Designing an antibody against a methanol corrinoid protein

A phenylalanine set in a loop marks this site on the B12-binding N-terminal domain of the methanol corrinoid protein from Methanosarcina barkeri. The helices beside it offer a mix of hydrophobic and charged side chains. The binder is an antibody Fv.

Target sequence: AEELYPKDELIYPIAKAIFEGEEDDVVEGLQAAIEAGKDPIDLIDDALMVGMGVVIRLYDEGVIFLPNVMMSADAMLEGIEYCKENSGATPKTKG

Starting design: VH: QVQLVQSGAEVKKPGASVKVSCKAFGYTFTNYHIHWVRQAPGQGLEWVGWIYPGDGKTNYAQKFQGRVTMTRDTSISTAYMELSRLRSDDTAVYYCARTDPYDPKLIALDYWGQGTMVTVSS VL: DIQMTQSPSSVSASVGDRVTIACRASQSVYFLLNWYQQRPGKAPQLLIYAADDLLSGVPSRFSGSGSGTDFTLTINSLQPEDFATYYCQQVDSSPWTFGGGTKLEIK

Predicted structure:
């Protein structure tokens, strides 16, 4: 059985915001997840790519069209930039 | 403003076909999918499929594949669902409803027609 | 096909009560879950989409929650007009499937 506690509550809103193409909600969700201790780089795969995967599947099925996909892709790009900017510990210069 | 108006009730014998219409008002007909959903008396809802009037592409539930044909006439903003080789268990109210493939927030049947009762009896 | 199981099949409650209705999917549908209200003799009406987004014009006493396989519709402070049958629907994959419905009866 999976753990169904706070981890899903932090990741789910981000994935949903990607699907909806809501850039501000993506950043807000990432900020909350990072403040709660999530690794910003892990959120790219765990949340952003999950949301985009849903979008791509629905597009392939003809349920949603390219403008919808483009809004989600723009939101994902902004989310990736936010994760990289807030990942402070990586990529470091060796001392 | 947005309204879907369906054709009147039909009584059919087993083995026959029925064609139900759904006329759209108050929006650009070719920009939205039209879905068909049926409800047998006293029962729940069952999705039949969709058509995109803009290009005529369809997607049918496998259960109806081979018996259902969805078409449209864009000049009168009307979608059609034809169900062939009718059986008594096809007796149901048939609804049309729409979704917006351009709205990233709303994959849902936001407006419904009033329903068309199709009765199949010997 | 993804099977959607609703519970309870019916519930009787009083005006002002808080009612919850559960919907379970046989596999993950992520957040692609809608709720509809159907009053007797009428077509269904959309209440909630994407699991928890309230359609504009729907009273704020309605709320949705859940993700994956387990979803809940909540009606806070039940009103007489809420007497109806409620359906969940997954839109994750074809065929789009509905739950069996929950009939809400008001005492």

Every structure and outcome here comes from computation, and no affinity has been measured. Binder residues carry H: for the heavy chain or L: for the light chain, while target residues, such as that phenylalanine, F65, have no prefix. Numbering is sequential along each chain. Each step modifies the current lead, the best design so far, and its substitutions carry forward only if they improve on it.

1. H:Y52 in CDR-H2 rests against F65, and L:L32 in CDR-L1 meets the helical residues F19, V54 and L58. Is the H:Y52W + L:L32I variant predicted to bind worse than the current lead? Result: Yes, far worse, so the starting design stays. The variant cannot be placed reliably on the target, leaving its contacts unknown. The larger ring or the beta-branched isoleucine may fit poorly, but their effects cannot be separated.

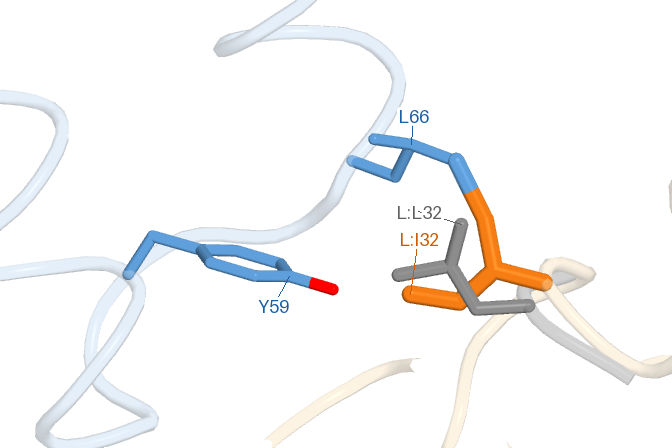
L:L32I is shown near Y59 and L66 with the old binder laid onto the new pose, the old side chain gray, the new one orange and target residues blue. These views use one predicted model apiece and draw its polar contacts as dashes; the text goes by what most predictions agree on, which may be fewer bonds.

2. H:I107 in CDR-H3 contacts F19, V63 and I64, while L:S93 in CDR-L3 grazes E61. Does H:I107L + L:S93T improve predicted binding? Result: No, it is roughly neutral and is not kept. Leucine retains only V63, and threonine brushes R57. H:P104 picks up contact with F19, which may offset the loss.

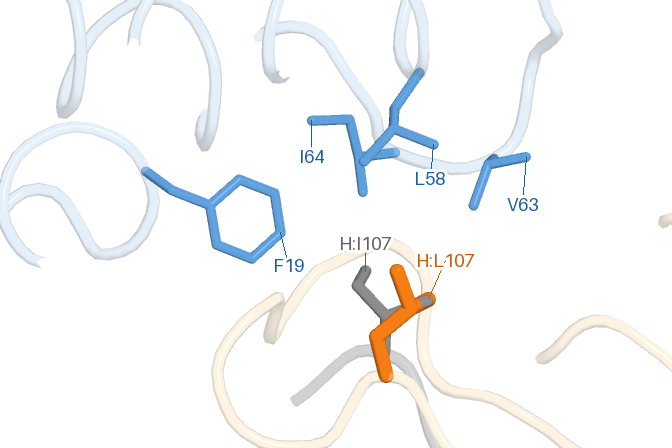
H:I107L is shown with F19, L58, V63 and I64.

3. In CDR-H3, H:Y102 lies against F65 and P67, and H:K105 touches E20 and forms a salt bridge with E22. After H:Y102M + H:K105N, how well is the antibody expected to bind? Result: Probably about as well as before, so the lead stands. Methionine reaches both of tyrosine's partners, and asparagine hydrogen-bonds to E22. Neither the ring nor the charge seems essential when similar contacts replace them.

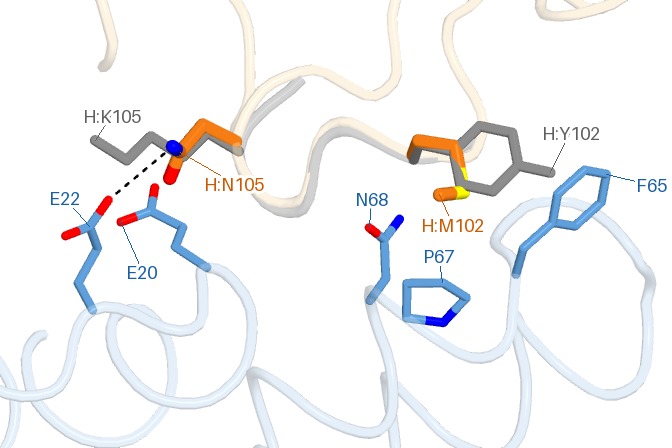
H:Y102M + H:K105N is shown with E20, E22, F65, P67 and N68.

4. H:P101 in CDR-H3 sits against F65, and their backbones share a hydrogen bond. H:K105 pairs with E22. Is the H:P101V + H:K105R variant predicted to bind worse than the current lead? Result: Yes, it is worse and is dropped. Arginine preserves the salt bridge. Valine still touches F65, but its backbone bonds to N68 instead, and H:H33 loses F65. A disturbed fit around F65 is a plausible cause, though arginine may contribute.

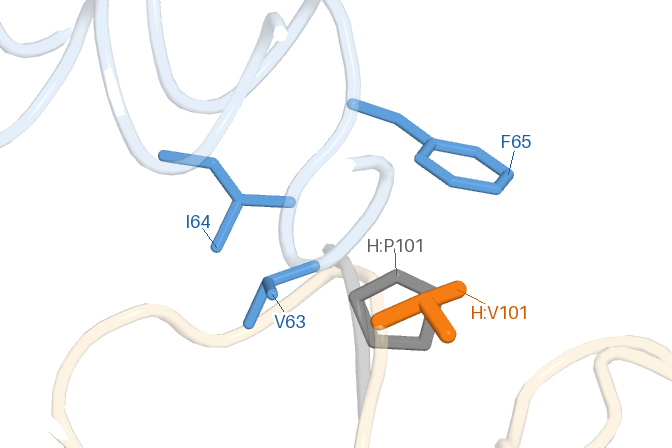
H:P101V is shown with V63, I64 and F65.

5. H:P101 and H:Y102 both contact F65, and the tyrosine also reaches P67. Does H:P101V + H:Y102F improve predicted binding? Result: No, it makes binding slightly worse, and the lead stays. Phenylalanine keeps F65, loses P67 and gains a backbone hydrogen bond to N68. Both the backbone bond to F65 and the contact between H:H33 and F65 disappear again, casting suspicion on the valine shared with step 4.

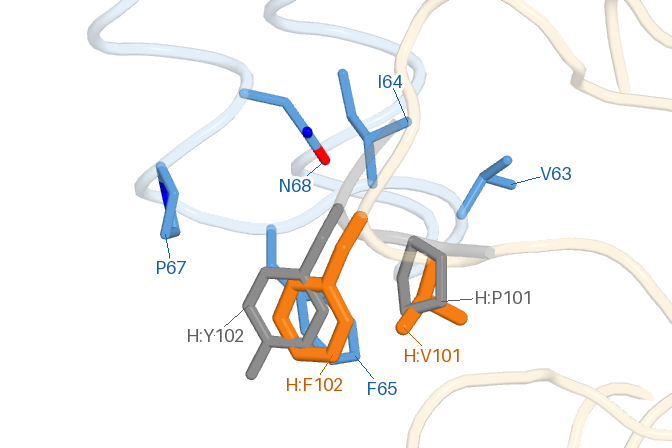
H:P101V + H:Y102F is shown with V63, I64, F65, P67 and N68.

6. H:K57 in CDR-H2 has no lasting target contact. In CDR-H3, H:P104 touches E20, N68 and M71, and H:I107 touches F19, V63 and I64. After H:K57R + H:P104S + H:I107L, how well is the antibody expected to bind? Result: Probably better than before, and all three enter the lead. Serine lies against F19 and N68 and hydrogen-bonds to the F19 backbone. Arginine only skims G62 and F65, and leucine keeps V63. Serine can donate hydrogen bonds where proline cannot, making it a likely contributor, but this step does not isolate it.

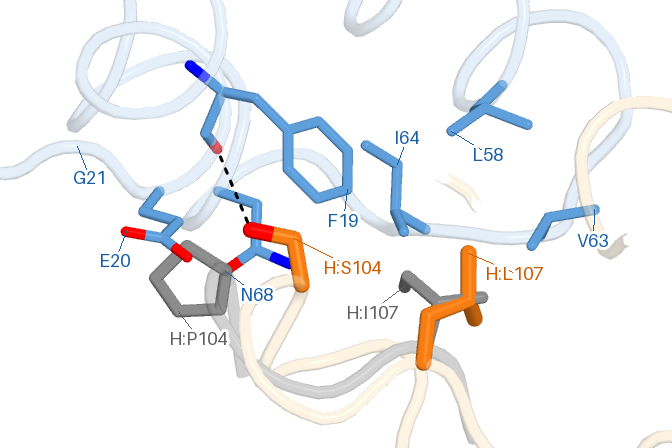
H:P104S + H:I107L is shown with target residues including F19, E20, V63 and N68.

7. Neither H:N31 in CDR-H1 nor H:P53 in CDR-H2 touches the target consistently. Is the H:N31D + H:P53A variant predicted to bind worse than the current lead? Result: No, it is slightly better, and both carry forward. The new residues also lack stable contacts. Elsewhere, the H:Y102 backbone bonds to N68 and L:Y30 reaches Y5. Any benefit seems indirect, and the contacts do not reveal how it arises.

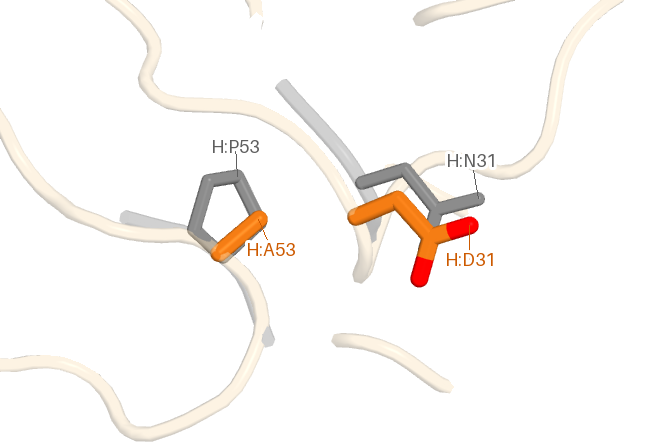
H:N31D + H:P53A is shown, with no target residue near enough to draw.

8. L:F31 in CDR-L1 spans Y12, A15, K16 and F19, and the backbone of L:A50 in CDR-L2 hydrogen-bonds to K16. Does L:F31I + L:A50E improve predicted binding? Result: No, it makes binding worse, and neither is kept. Isoleucine reaches only K16. Glutamate forms a salt bridge with K16 but sits near the equally negative E20. Reduced coverage of the helix, charge repulsion or both could be responsible.

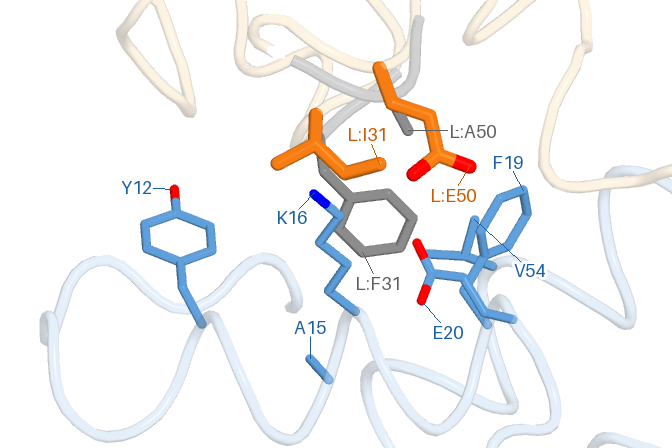
L:F31I + L:A50E is shown with Y12, A15, K16, F19, E20 and V54.

9. H:L107 in CDR-H3 leans on V63 in the target loop. After H:L107N, how well is the antibody expected to bind? Result: Probably about as well as before, so leucine stays. Asparagine makes only glancing contact with L58 and V63, while H:P101 gains I64. Tolerance of a polar residue suggests that leucine's hydrophobic contact adds little or is easily compensated.

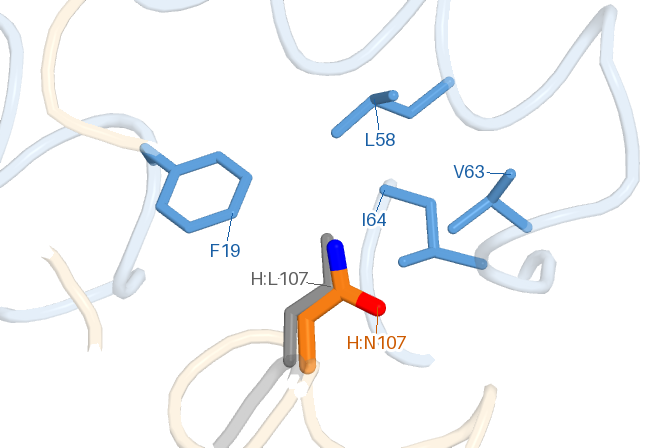
H:L107N is shown with F19, L58, V63 and I64.

10. H:Y102 contacts F65 and P67, H:S104 hydrogen-bonds to the F19 backbone, and both bond to N68 through their own backbones. Is the H:Y102G + H:S104P variant predicted to bind worse than the current lead? Result: Yes, it is worse and is discarded. Glycine scarcely reaches N68, and proline touches F19 and N68 without either hydrogen bond. H:P101 also loses its bond to F65. Either substitution could loosen the hold of CDR-H3.

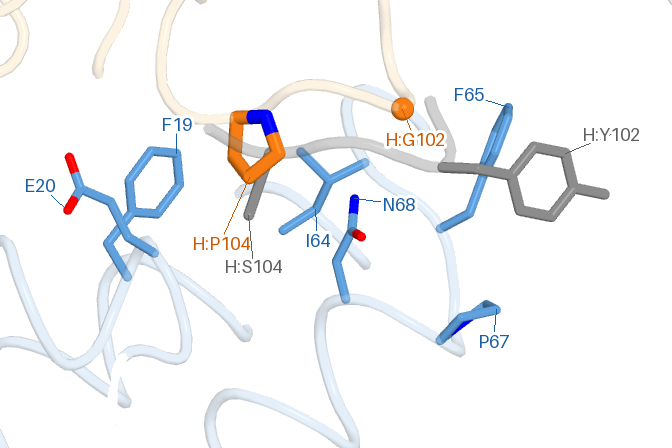
H:Y102G + H:S104P is shown with F19, E20, I64, F65, P67 and N68.

11. H:Y102 covers F65 and P67, with its backbone bonded to N68. Does H:Y102N improve predicted binding? Result: No, it is roughly neutral, and tyrosine remains. Asparagine keeps only the F65 contact. Together with step 3, this suggests that quite different side chains can serve here if they reach F65.

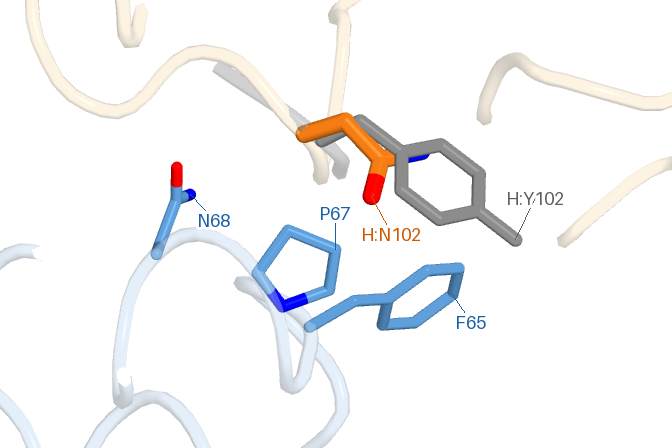
H:Y102N is shown with F65, P67 and N68.

12. H:P101 rests on F65 and makes backbone hydrogen bonds to F65 and N68. After H:P101I, how well is the antibody expected to bind? Result: Probably less well than before, so proline stays. Isoleucine still touches F65 and bonds to N68, but the backbone bond to F65 is gone, and both H:H33 and H:Y52 lose F65. This single substitution echoes the valine variants. Proline's ring probably holds the backbone in a shape that suits the target loop.

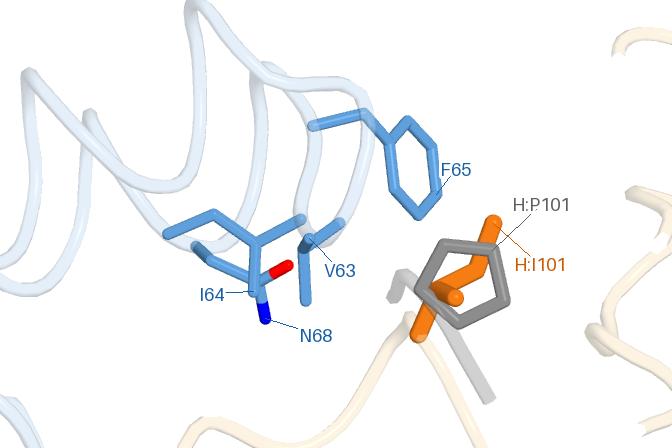
H:P101I is shown with V63, I64, F65 and N68.

13. L:D53 in CDR-L2 forms a salt bridge with K16 but lies close to the negative E20. Is the L:D53Y variant predicted to bind worse than the current lead? Result: No, it is about equivalent, and the lead is unchanged. Tyrosine lies against both residues and hydrogen-bonds to E20. New contact and relief from repulsion may balance the lost salt bridge.

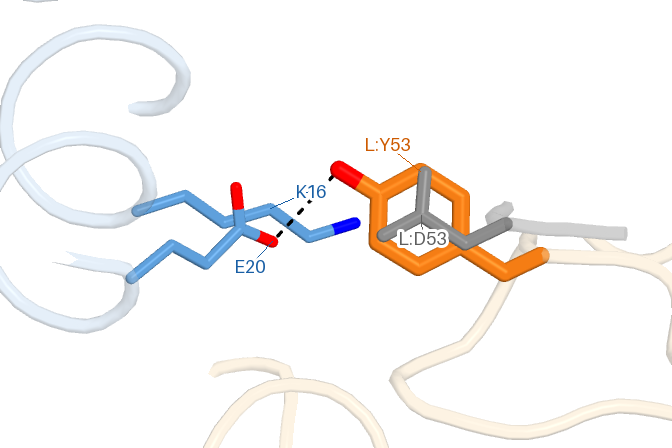
L:D53Y is shown with K16 and E20.

14. H:D31 has no stable target contact, H:R57 grazes G62, and H:S104 hydrogen-bonds to F19 and N68. Does H:D31N + H:R57K + H:S104P, which restores their starting identities, improve predicted binding? Result: No, it makes binding worse, and the lead holds. Asparagine makes no lasting contact, lysine brushes E61 and G62, and proline touches F19 and N68 without the hydrogen bonds. The contacts point toward loss of serine, although the other reversions may share the cost.

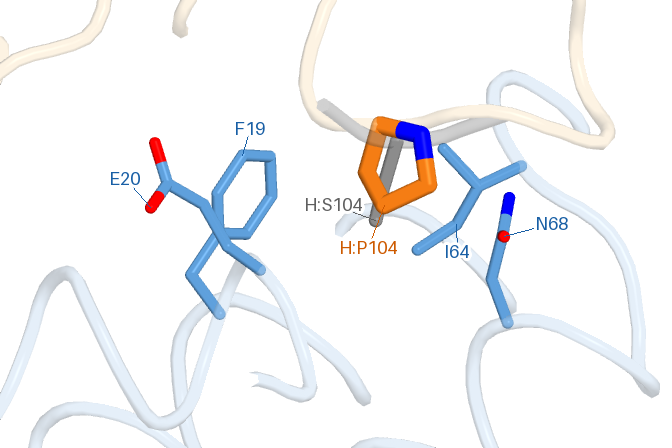
H:S104P is shown with F19, E20, I64 and N68.

15. H:W50 in CDR-H2 covers G62, H:K105 meets E20 and E22, and L:F31 spans Y12, A15, K16 and F19. After H:W50L + H:K105R + L:F31L, how well is the antibody expected to bind? Result: Probably less well than before, so none is kept. H:L50 only skims V63, L:L31 loses A15 and F19, and arginine retains the E22 salt bridge. The leucines probably cover less surface than the rings, but no single substitution can be blamed.

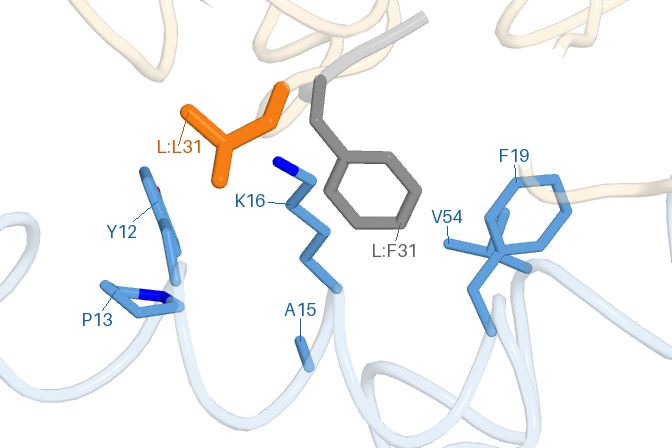
L:F31L is shown with Y12, P13, A15, K16, F19 and V54.

16. H:S104 nestles against F19 and N68, hydrogen-bonding to each. Is the H:S104Q variant predicted to bind worse than the current lead? Result: Yes, it is worse, and serine stays. Glutamine keeps the bond to the F19 backbone, touches I64 and bonds to N68 and S72, so its own contacts do not explain the decline. Nearby H:Y102 loses P67 and its bond to N68, hinting that the longer side chain displaces the loop, though those losses are tolerated in step 11.

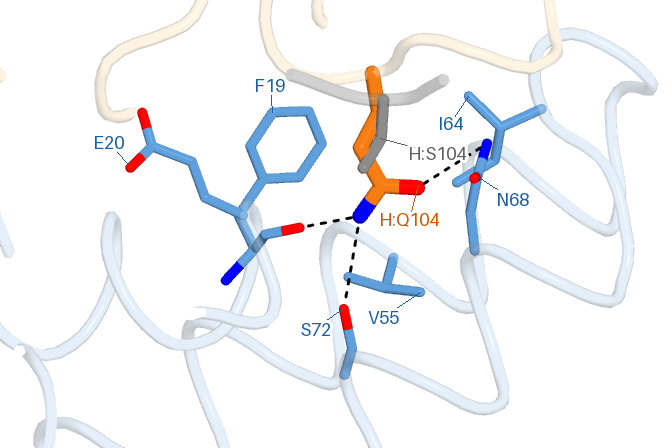
H:S104Q is shown with F19, E20, V55, I64, N68 and S72.

17. L:Y30 in CDR-L1 contacts Y5, P6 and the helical residues V50 and V54. Does L:Y30M improve predicted binding? Result: Yes, and the variant becomes the lead. Methionine keeps V54, gives up the other partners and takes over the Y12 contact from L:F31, while L:S28 gains a hydrogen bond to Y12. A flexible hydrophobic chain may settle between Y12 and V54 more easily than a rigid ring.

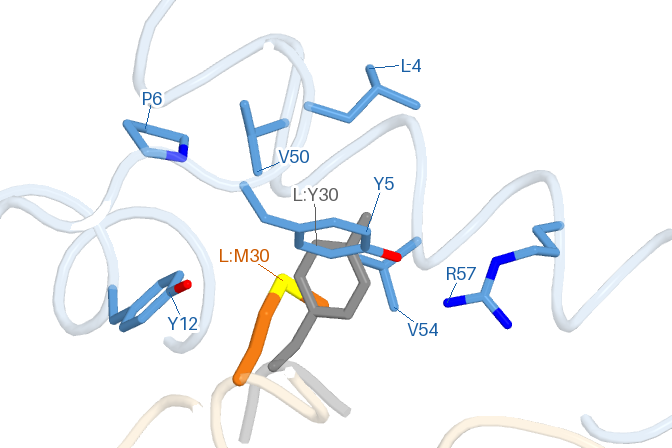
L:Y30M is shown with target residues including Y5, P6, Y12, V50 and V54.

The best design overall is the lead from step 17, which is predicted to bind far better than the start. It carries H:N31D + H:P53A + H:K57R + H:P104S + H:I107L + L:Y30M.

Final design: VH: QVQLVQSGAEVKKPGASVKVSCKAFGYTFTDYHIHWVRQAPGQGLEWVGWIYAGDGRTNYAQKFQGRVTMTRDTSISTAYMELSRLRSDDTAVYYCARTDPYDSKLLALDYWGQGTMVTVSS VL: DIQMTQSPSSVSASVGDRVTIACRASQSVMFLLNWYQQRPGKAPQLLIYAADDLLSGVPSRFSGSGSGTDFTLTINSLQPEDFATYYCQQVDSSPWTFGGGTKLEIK

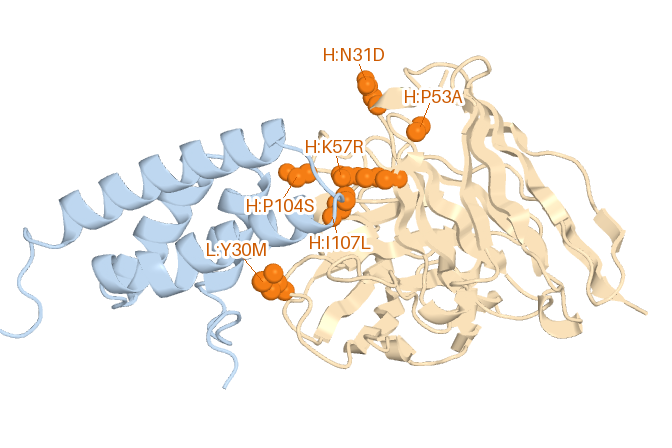
The final complex is shown with the target pale blue, the binder pale orange and the side chains that differ from the start as orange spheres.

At the target loop from G62 to F65, the predictions favor proline at H:101, bonded backbone to backbone with F65, with H:H33, H:W50 and H:Y52 also lining that loop. Beside F19 and N68, they favor a small hydrogen-bonding residue, serine, at H:104. On the helices, they favor flexible, hydrophobic methionine at L:30 and probably phenylalanine at L:31, although the evidence for that ring, as for H:W50 and H:Y52, comes from combined substitutions. Salt bridges link L:D52 and L:D53 to K16, H:K105 to E22, and L:D92 to R57, but neutral hydrogen-bonding residues appear acceptable at L:53 and H:105. H:102 and H:107 also tolerate some variety.

The predictions argue against beta-branched residues at H:101 and glutamine or proline at H:104. With less certainty, they discourage glycine at H:102, smaller aliphatic residues at L:31 or H:50, and an added negative charge near E20. The pairing H:Y52W + L:L32I is strongly disfavored. Overall, they favor side chains that fit the available space, since extra contacts alone do not ensure better predicted binding.